# Antibody Fv variants against a bacterial glycine-rich cell wall structural protein

Target, bacterial glycine-rich cell wall structural protein (possibly a single domain): MKVMLATKGSALDSEIDDRFARAGYFLIYDDETQHLDVIDNSKQLSHGAGPQAVQIAIDNACCCLLSAIPGENAIKAIKSAGIEVYEAVGLSASQALEKLKTNQLKKL

Starting Fv, with heavy (HC) and light (LC) chains each numbered sequentially: VH: QVQLVQSGAEVKKPGASVKVSCKAFGYTFTSGIMHWVRQAPGQGLEWVGWIYLNSGNTKYAQKFQGRVTMTRDTSISTAYMELSRLRSDDTAVYYCARLNNRDVVNSRWVWGQGTMVTVSS VL: DIQMTQSPSSVSASVGDRVTIACRASQDIGMYLNWYQQRPGKAPQLLIYAASILQSGVPSRFSGSGSGTDFTLTINSLQPEDFATYYCQQSLVPPRTFGGGTKLEIK

All structures and effects on binding were computed rather than measured.

Trial 1. LC L92K and V93L replaced residues that both grazed target Ser80 and Ala81, the leucine also brushing Ile58 and Ala77. The variant was predicted to bind far more weakly than the starting design. It could not be placed reliably on the target, so its contacts offered no explanation.

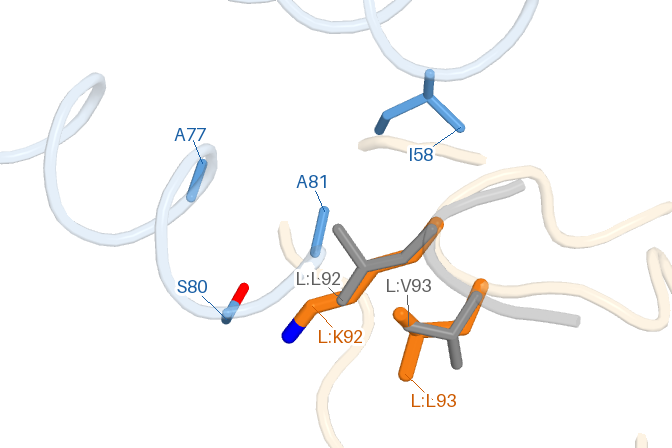
LC L92K and V93L (old side chains gray, new orange) with target Ile58, Ala77, Ser80 and Ala81 (blue). Dashes in these pictures mark polar contacts in a single prediction; a bond that most other predictions lack is treated as absent in the text.

Trial 2. LC M31I changed a methionine resting on target Pro51. The modelled interaction became much weaker, and no dependable pose emerged. Branched isoleucine may have lacked the reach and flexibility to fit against the proline ring.

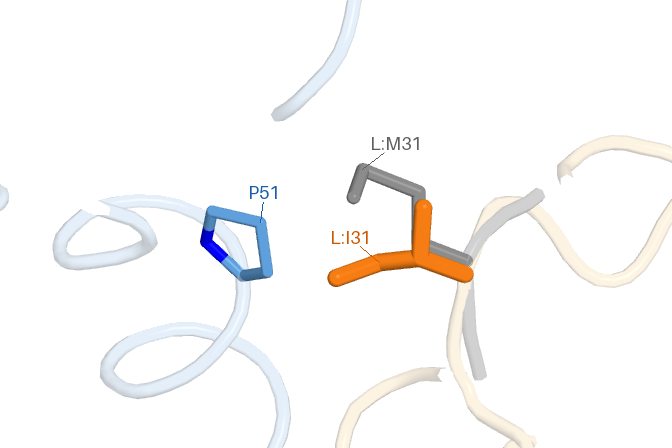
LC M31I with target Pro51.

Trial 3. HC N54F replaced an asparagine hydrogen-bonded to target Asp30 and Thr33, and LC Y32D a tyrosine lying against target Pro51, Val54, Gln55 and Ala77. Predicted binding weakened sharply, leaving the pose uncertain. Either lost hydrogen bonds or a charge on a largely nonpolar patch could have been responsible.

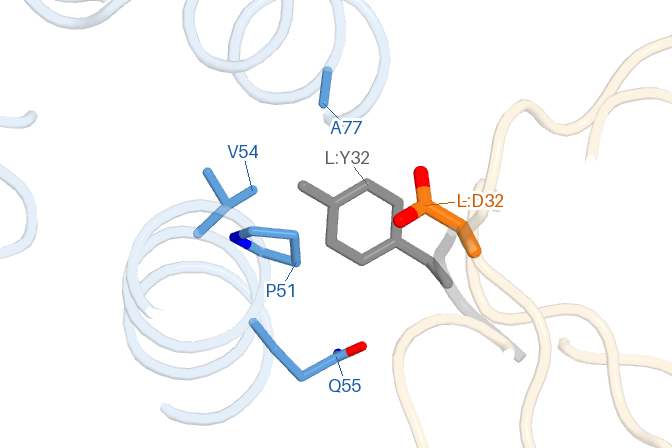
LC Y32D, superimposed on the earlier pose, with target Pro51, Val54, Gln55 and Ala77.

Trial 4. HC G32N and N101D altered a glycine skimming target Lys2, Asp37 and Asn60 and an asparagine against target Ile39. This variant was predicted to bind far more weakly. Without a reliable pose, crowding at HC 32 and repulsion from nearby target aspartates remained conjectures.

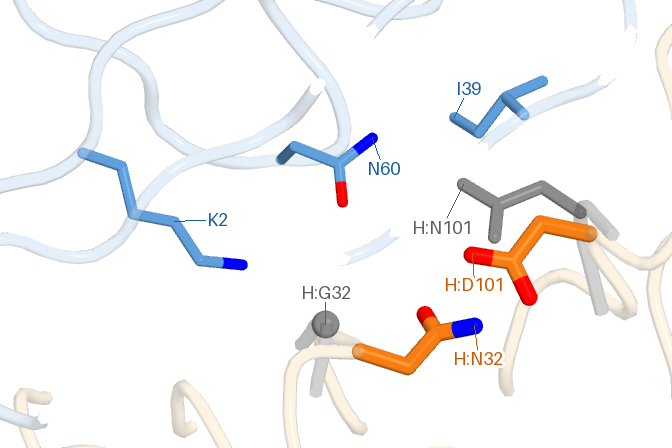
HC G32N and N101D with target Lys2, Ile39 and Asn60.

Trial 5. LC Y32V put valine in place of the ring contacting target Pro51, Val54, Gln55 and Ala77. The modelled interaction got much stronger, making this the best design so far. The valine met target Ile58, LC Ala50 reached target Pro51, and HC Val104 and LC Ile53 reached target Gln52, although some other contacts lapsed. A compact nonpolar residue probably let neighbouring loops settle better against the target helix.

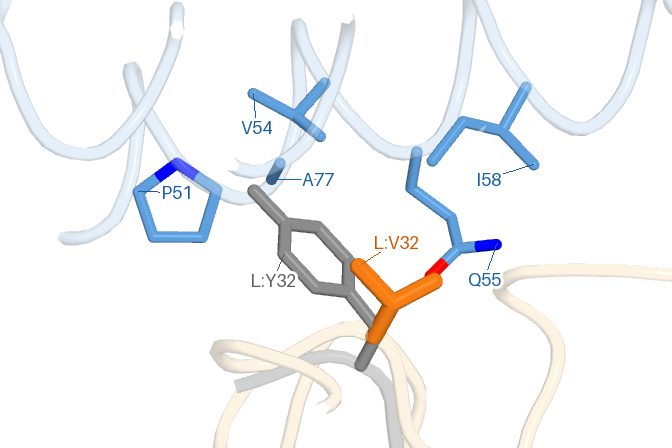
LC Y32V with target Pro51, Val54, Gln55, Ile58 and Ala77.

Trial 6. LC I53F and V93T replaced an isoleucine on target Leu45, Gly48 and Gln52 and a valine just touching target Ser80 and Ala81. Relative to the best design so far, predicted binding was far weaker. The phenylalanine lay on target Pro51 instead, and the threonine held no lasting contact. The ring may have fitted poorly, but neither replacement was isolated.

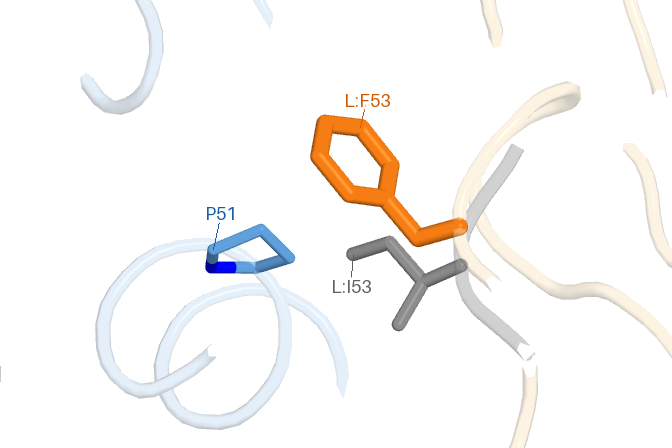
LC I53F with target Pro51, the earlier binder superimposed on the new pose.

Trial 7. HC V105Q changed a residue grazing target Lys43, and LC L92V one resting on target Ser80 and Ala81. The pair greatly weakened the modelled interaction. Yet the glutamine hydrogen-bonded to the target Lys43 backbone and LC Val92 kept both partners, so the contacts did not explain the loss.

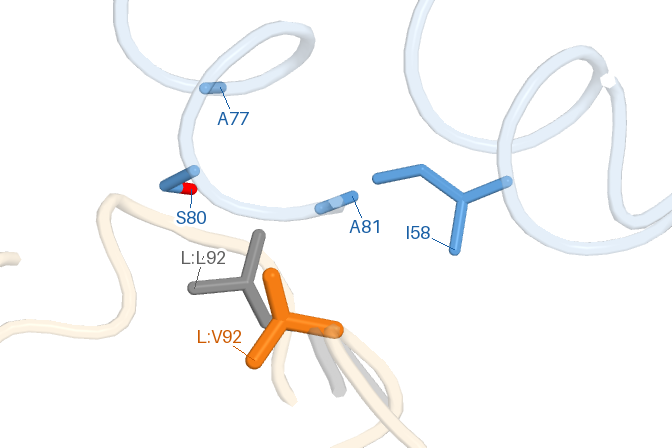
LC L92V with target Ile58, Ala77, Ser80 and Ala81.

Trial 8. LC S91M removed a hydroxyl hydrogen-bonded to target Gln55. The variant was predicted to bind more weakly. Methionine only brushed target Gln55, Ile58 and Asp59, suggesting that a polar bond had been given up for little packing.

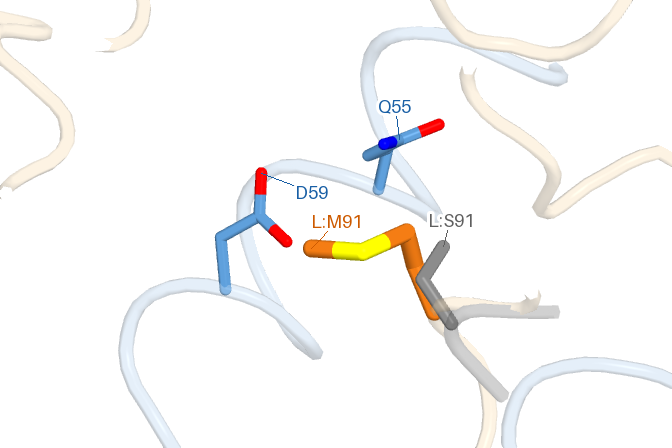
LC S91M with target Gln55 and Asp59.

Trial 9. HC Y52L replaced a tyrosine that touched target Lys2 and Ala61 and hydrogen-bonded to the Asn60 and Ala61 backbone; LC L92M changed the leucine on target Ser80 and Ala81. The modelled interaction got weaker. Methionine preserved the packing, whereas HC Leu52 scarcely reached the target. The lost bonds may have contributed, though either replacement could have been responsible.

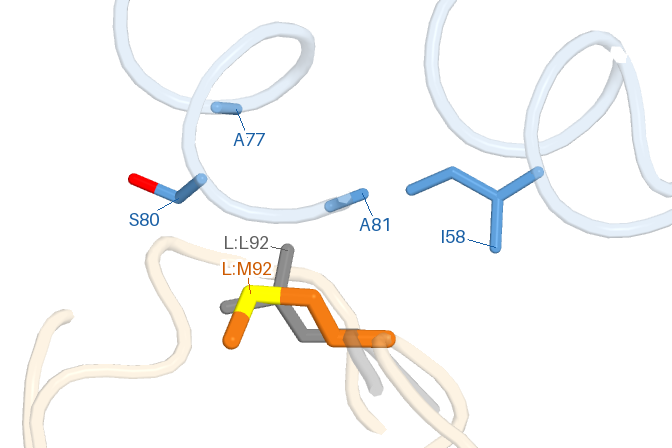
LC L92M with target Ile58, Ala77, Ser80 and Ala81.

Trial 10. HC G32Y enlarged a residue skimming target Lys2, and LC R96G removed a salt bridge to target Asp59. Much weaker binding was predicted, with no trustworthy pose. Added bulk and the missing charge pair were both plausible causes.

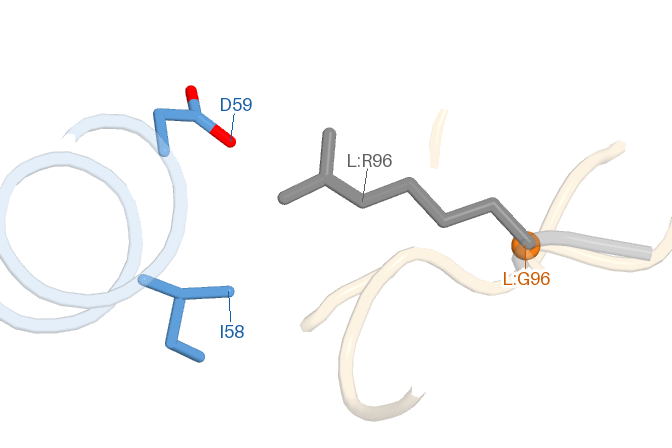
LC R96G with target Ile58 and Asp59.

Trial 11. LC L92V alone shortened the side chain on target Ser80 and Ala81. The modelled interaction weakened greatly. Valine retained only Ala81, suggesting that leucine's reach and shape suited this helix. This replacement could also have accounted for trial 7.

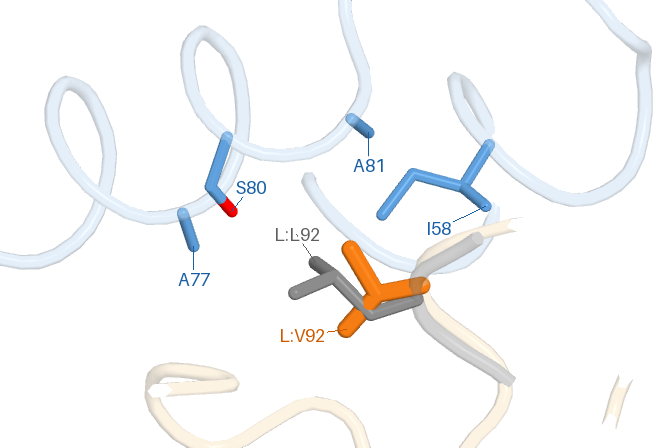
LC L92V with target Ile58, Ala77, Ser80 and Ala81.

Trial 12. HC Y52Q and S107Y replaced the tyrosine engaging target Lys2, Asn60 and Ala61 and a serine without persistent target contact. The variant was predicted to bind more tightly and became the best design so far. HC Gln52 made only glancing contact, but HC Tyr107 hydrogen-bonded to target Asp59, and HC Arg102 regained a backbone bond to target Asp40. The new tyrosine's reach may have outweighed the lost contacts, although its effect was not isolated.

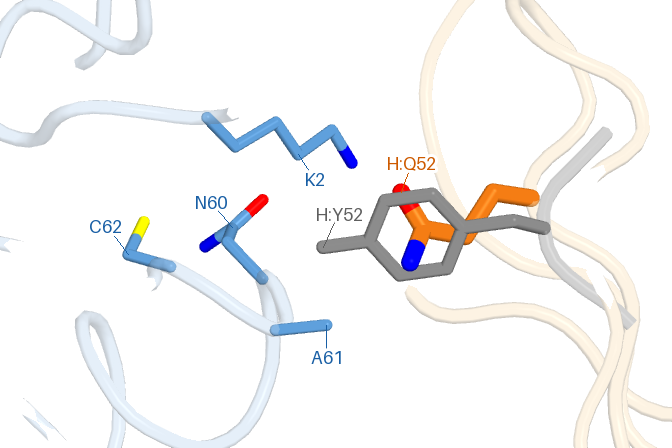
HC Y52Q with target Lys2, Asn60, Ala61 and Cys62.

Trial 13. HC W109R changed a tryptophan grazing target Asp59, and LC I53F the isoleucine on target Leu45, Gly48 and Gln52. Predicted binding weakened. Arginine formed a salt bridge with target Asp59, while phenylalanine lay on target His47, Gly48 and Pro51, and LC Met31 lost its contact with that proline. As in trial 6, the ring may have disturbed the packing, but the arginine could not be excluded as a cause.

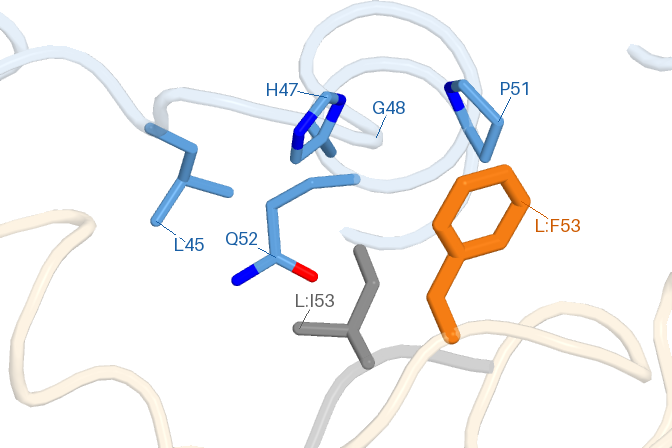
LC I53F with target Leu45, His47, Gly48, Pro51 and Gln52.

Trial 14. HC S55N replaced a serine lightly touching target Asp30, Glu32 and Thr33, and LC G30F a glycine with no stable contact. The modelled interaction got stronger, and both replacements were carried forward. HC Asn55 took over the hydrogen bond to target Asp30 from HC Asn54, and LC Phe30 covered target Lys76, Ala77 and Ser80. Together these may have more than offset losses such as the salt bridge from LC Asp28 to target Lys76.

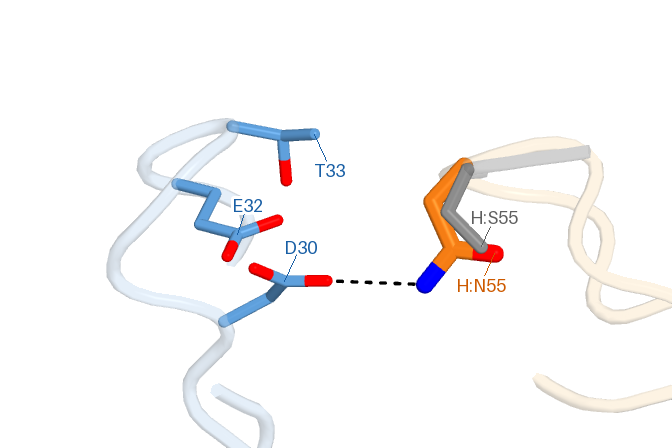
HC S55N with target Asp30, Glu32 and Thr33.

Trial 15. HC I33L altered a residue on target Asn60 and Ala61, and LC S91M the serine bonded to target Gln55. Predicted binding was essentially unchanged, and neither was kept. Leucine maintained the packing, while methionine made little contact. A new hydrogen bond from LC Asn34 to target Gln55 may have softened the penalty seen in trial 8.

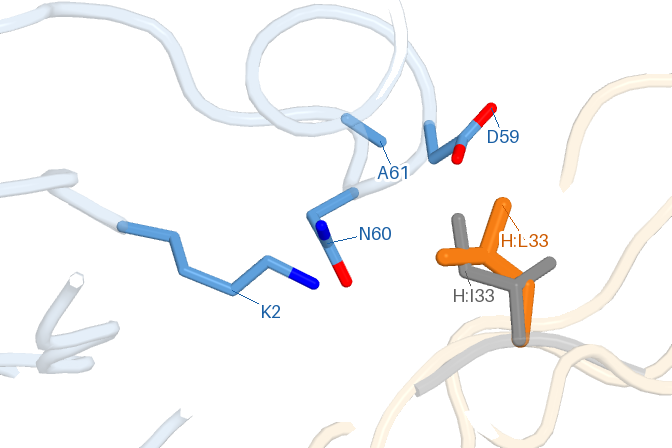
HC I33L with target Lys2, Asp59, Asn60 and Ala61.

Trial 16. HC T30N replaced a threonine that touched and hydrogen-bonded to target His35, and LC L33V a leucine brushing target Gln55. The modelled interaction stayed about the same, so the best design so far was retained. Both new residues reproduced the old contacts, which probably explained the tolerance.

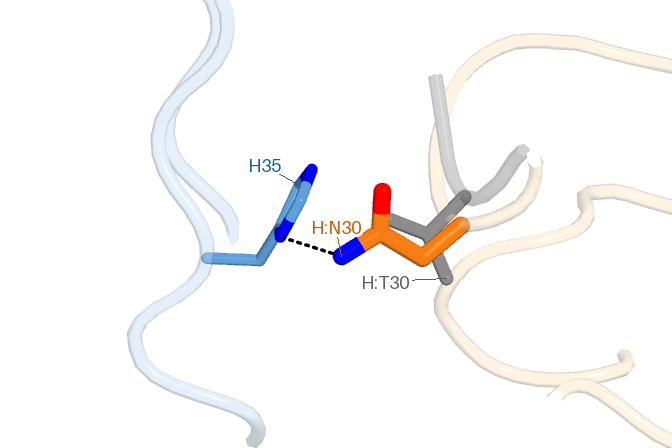
HC T30N with target His35.

Trial 17. HC S31N changed a serine hydrogen-bonded to target Asp37. The variant was predicted to bind about as tightly and was not adopted. Asparagine kept that bond and added one to target His35, perhaps gaining no more than it cost to displace water.

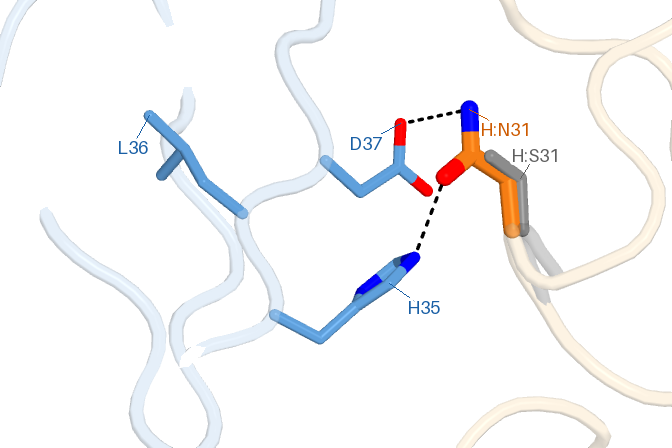
HC S31N with target His35, Leu36 and Asp37.

The best design overall carried HC Y52Q, S55N and S107Y with LC G30F and Y32V. It had a confidently modelled interface and was predicted to bind far more tightly than the starting design.

Final sequence: VH: QVQLVQSGAEVKKPGASVKVSCKAFGYTFTSGIMHWVRQAPGQGLEWVGWIQLNNGNTKYAQKFQGRVTMTRDTSISTAYMELSRLRSDDTAVYYCARLNNRDVVNYRWVWGQGTMVTVSS VL: DIQMTQSPSSVSASVGDRVTIACRASQDIFMVLNWYQQRPGKAPQLLIYAASILQSGVPSRFSGSGSGTDFTLTINSLQPEDFATYYCQQSLVPPRTFGGGTKLEIK

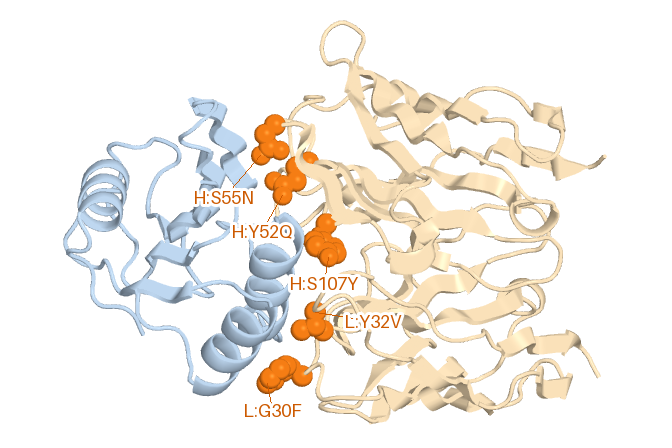
The final complex, with the target pale blue, the binder pale orange and side chains differing from the start as orange spheres.

Against the target helices, the predictions favored nonpolar side chains of closely matched size. The clearest evidence came from single replacements: compact LC Val32 at target Ile58, flexible LC Met31 at target Pro51, and LC Leu92 at target Ala81. Paired replacements gave more tentative support to aromatic LC Phe30 over target Lys76, Ala77 and Ser80, and to aliphatic LC Ile53 near target Leu45 and Gln52.

Elsewhere, the favored design supplied polar partners: LC Ser91 for target Gln55, HC Tyr107 and LC Arg96 for target Asp59, HC Asn55 for target Asp30 and, in the final model, HC Gln52 for target Lys2. The backbone of HC Arg102 and Val104 paired with target Asp40, while HC 30 and 31 tolerated asparagine beside target His35 and Asp37. The predictions disfavored isoleucine at LC 31, tyrosine at LC 32, valine at LC 92 and, in one background, methionine at LC 91. On paired evidence only, they also argued against phenylalanine at LC 53, charge at LC 32 or 92, enlarging HC Gly32 and removing LC Arg96.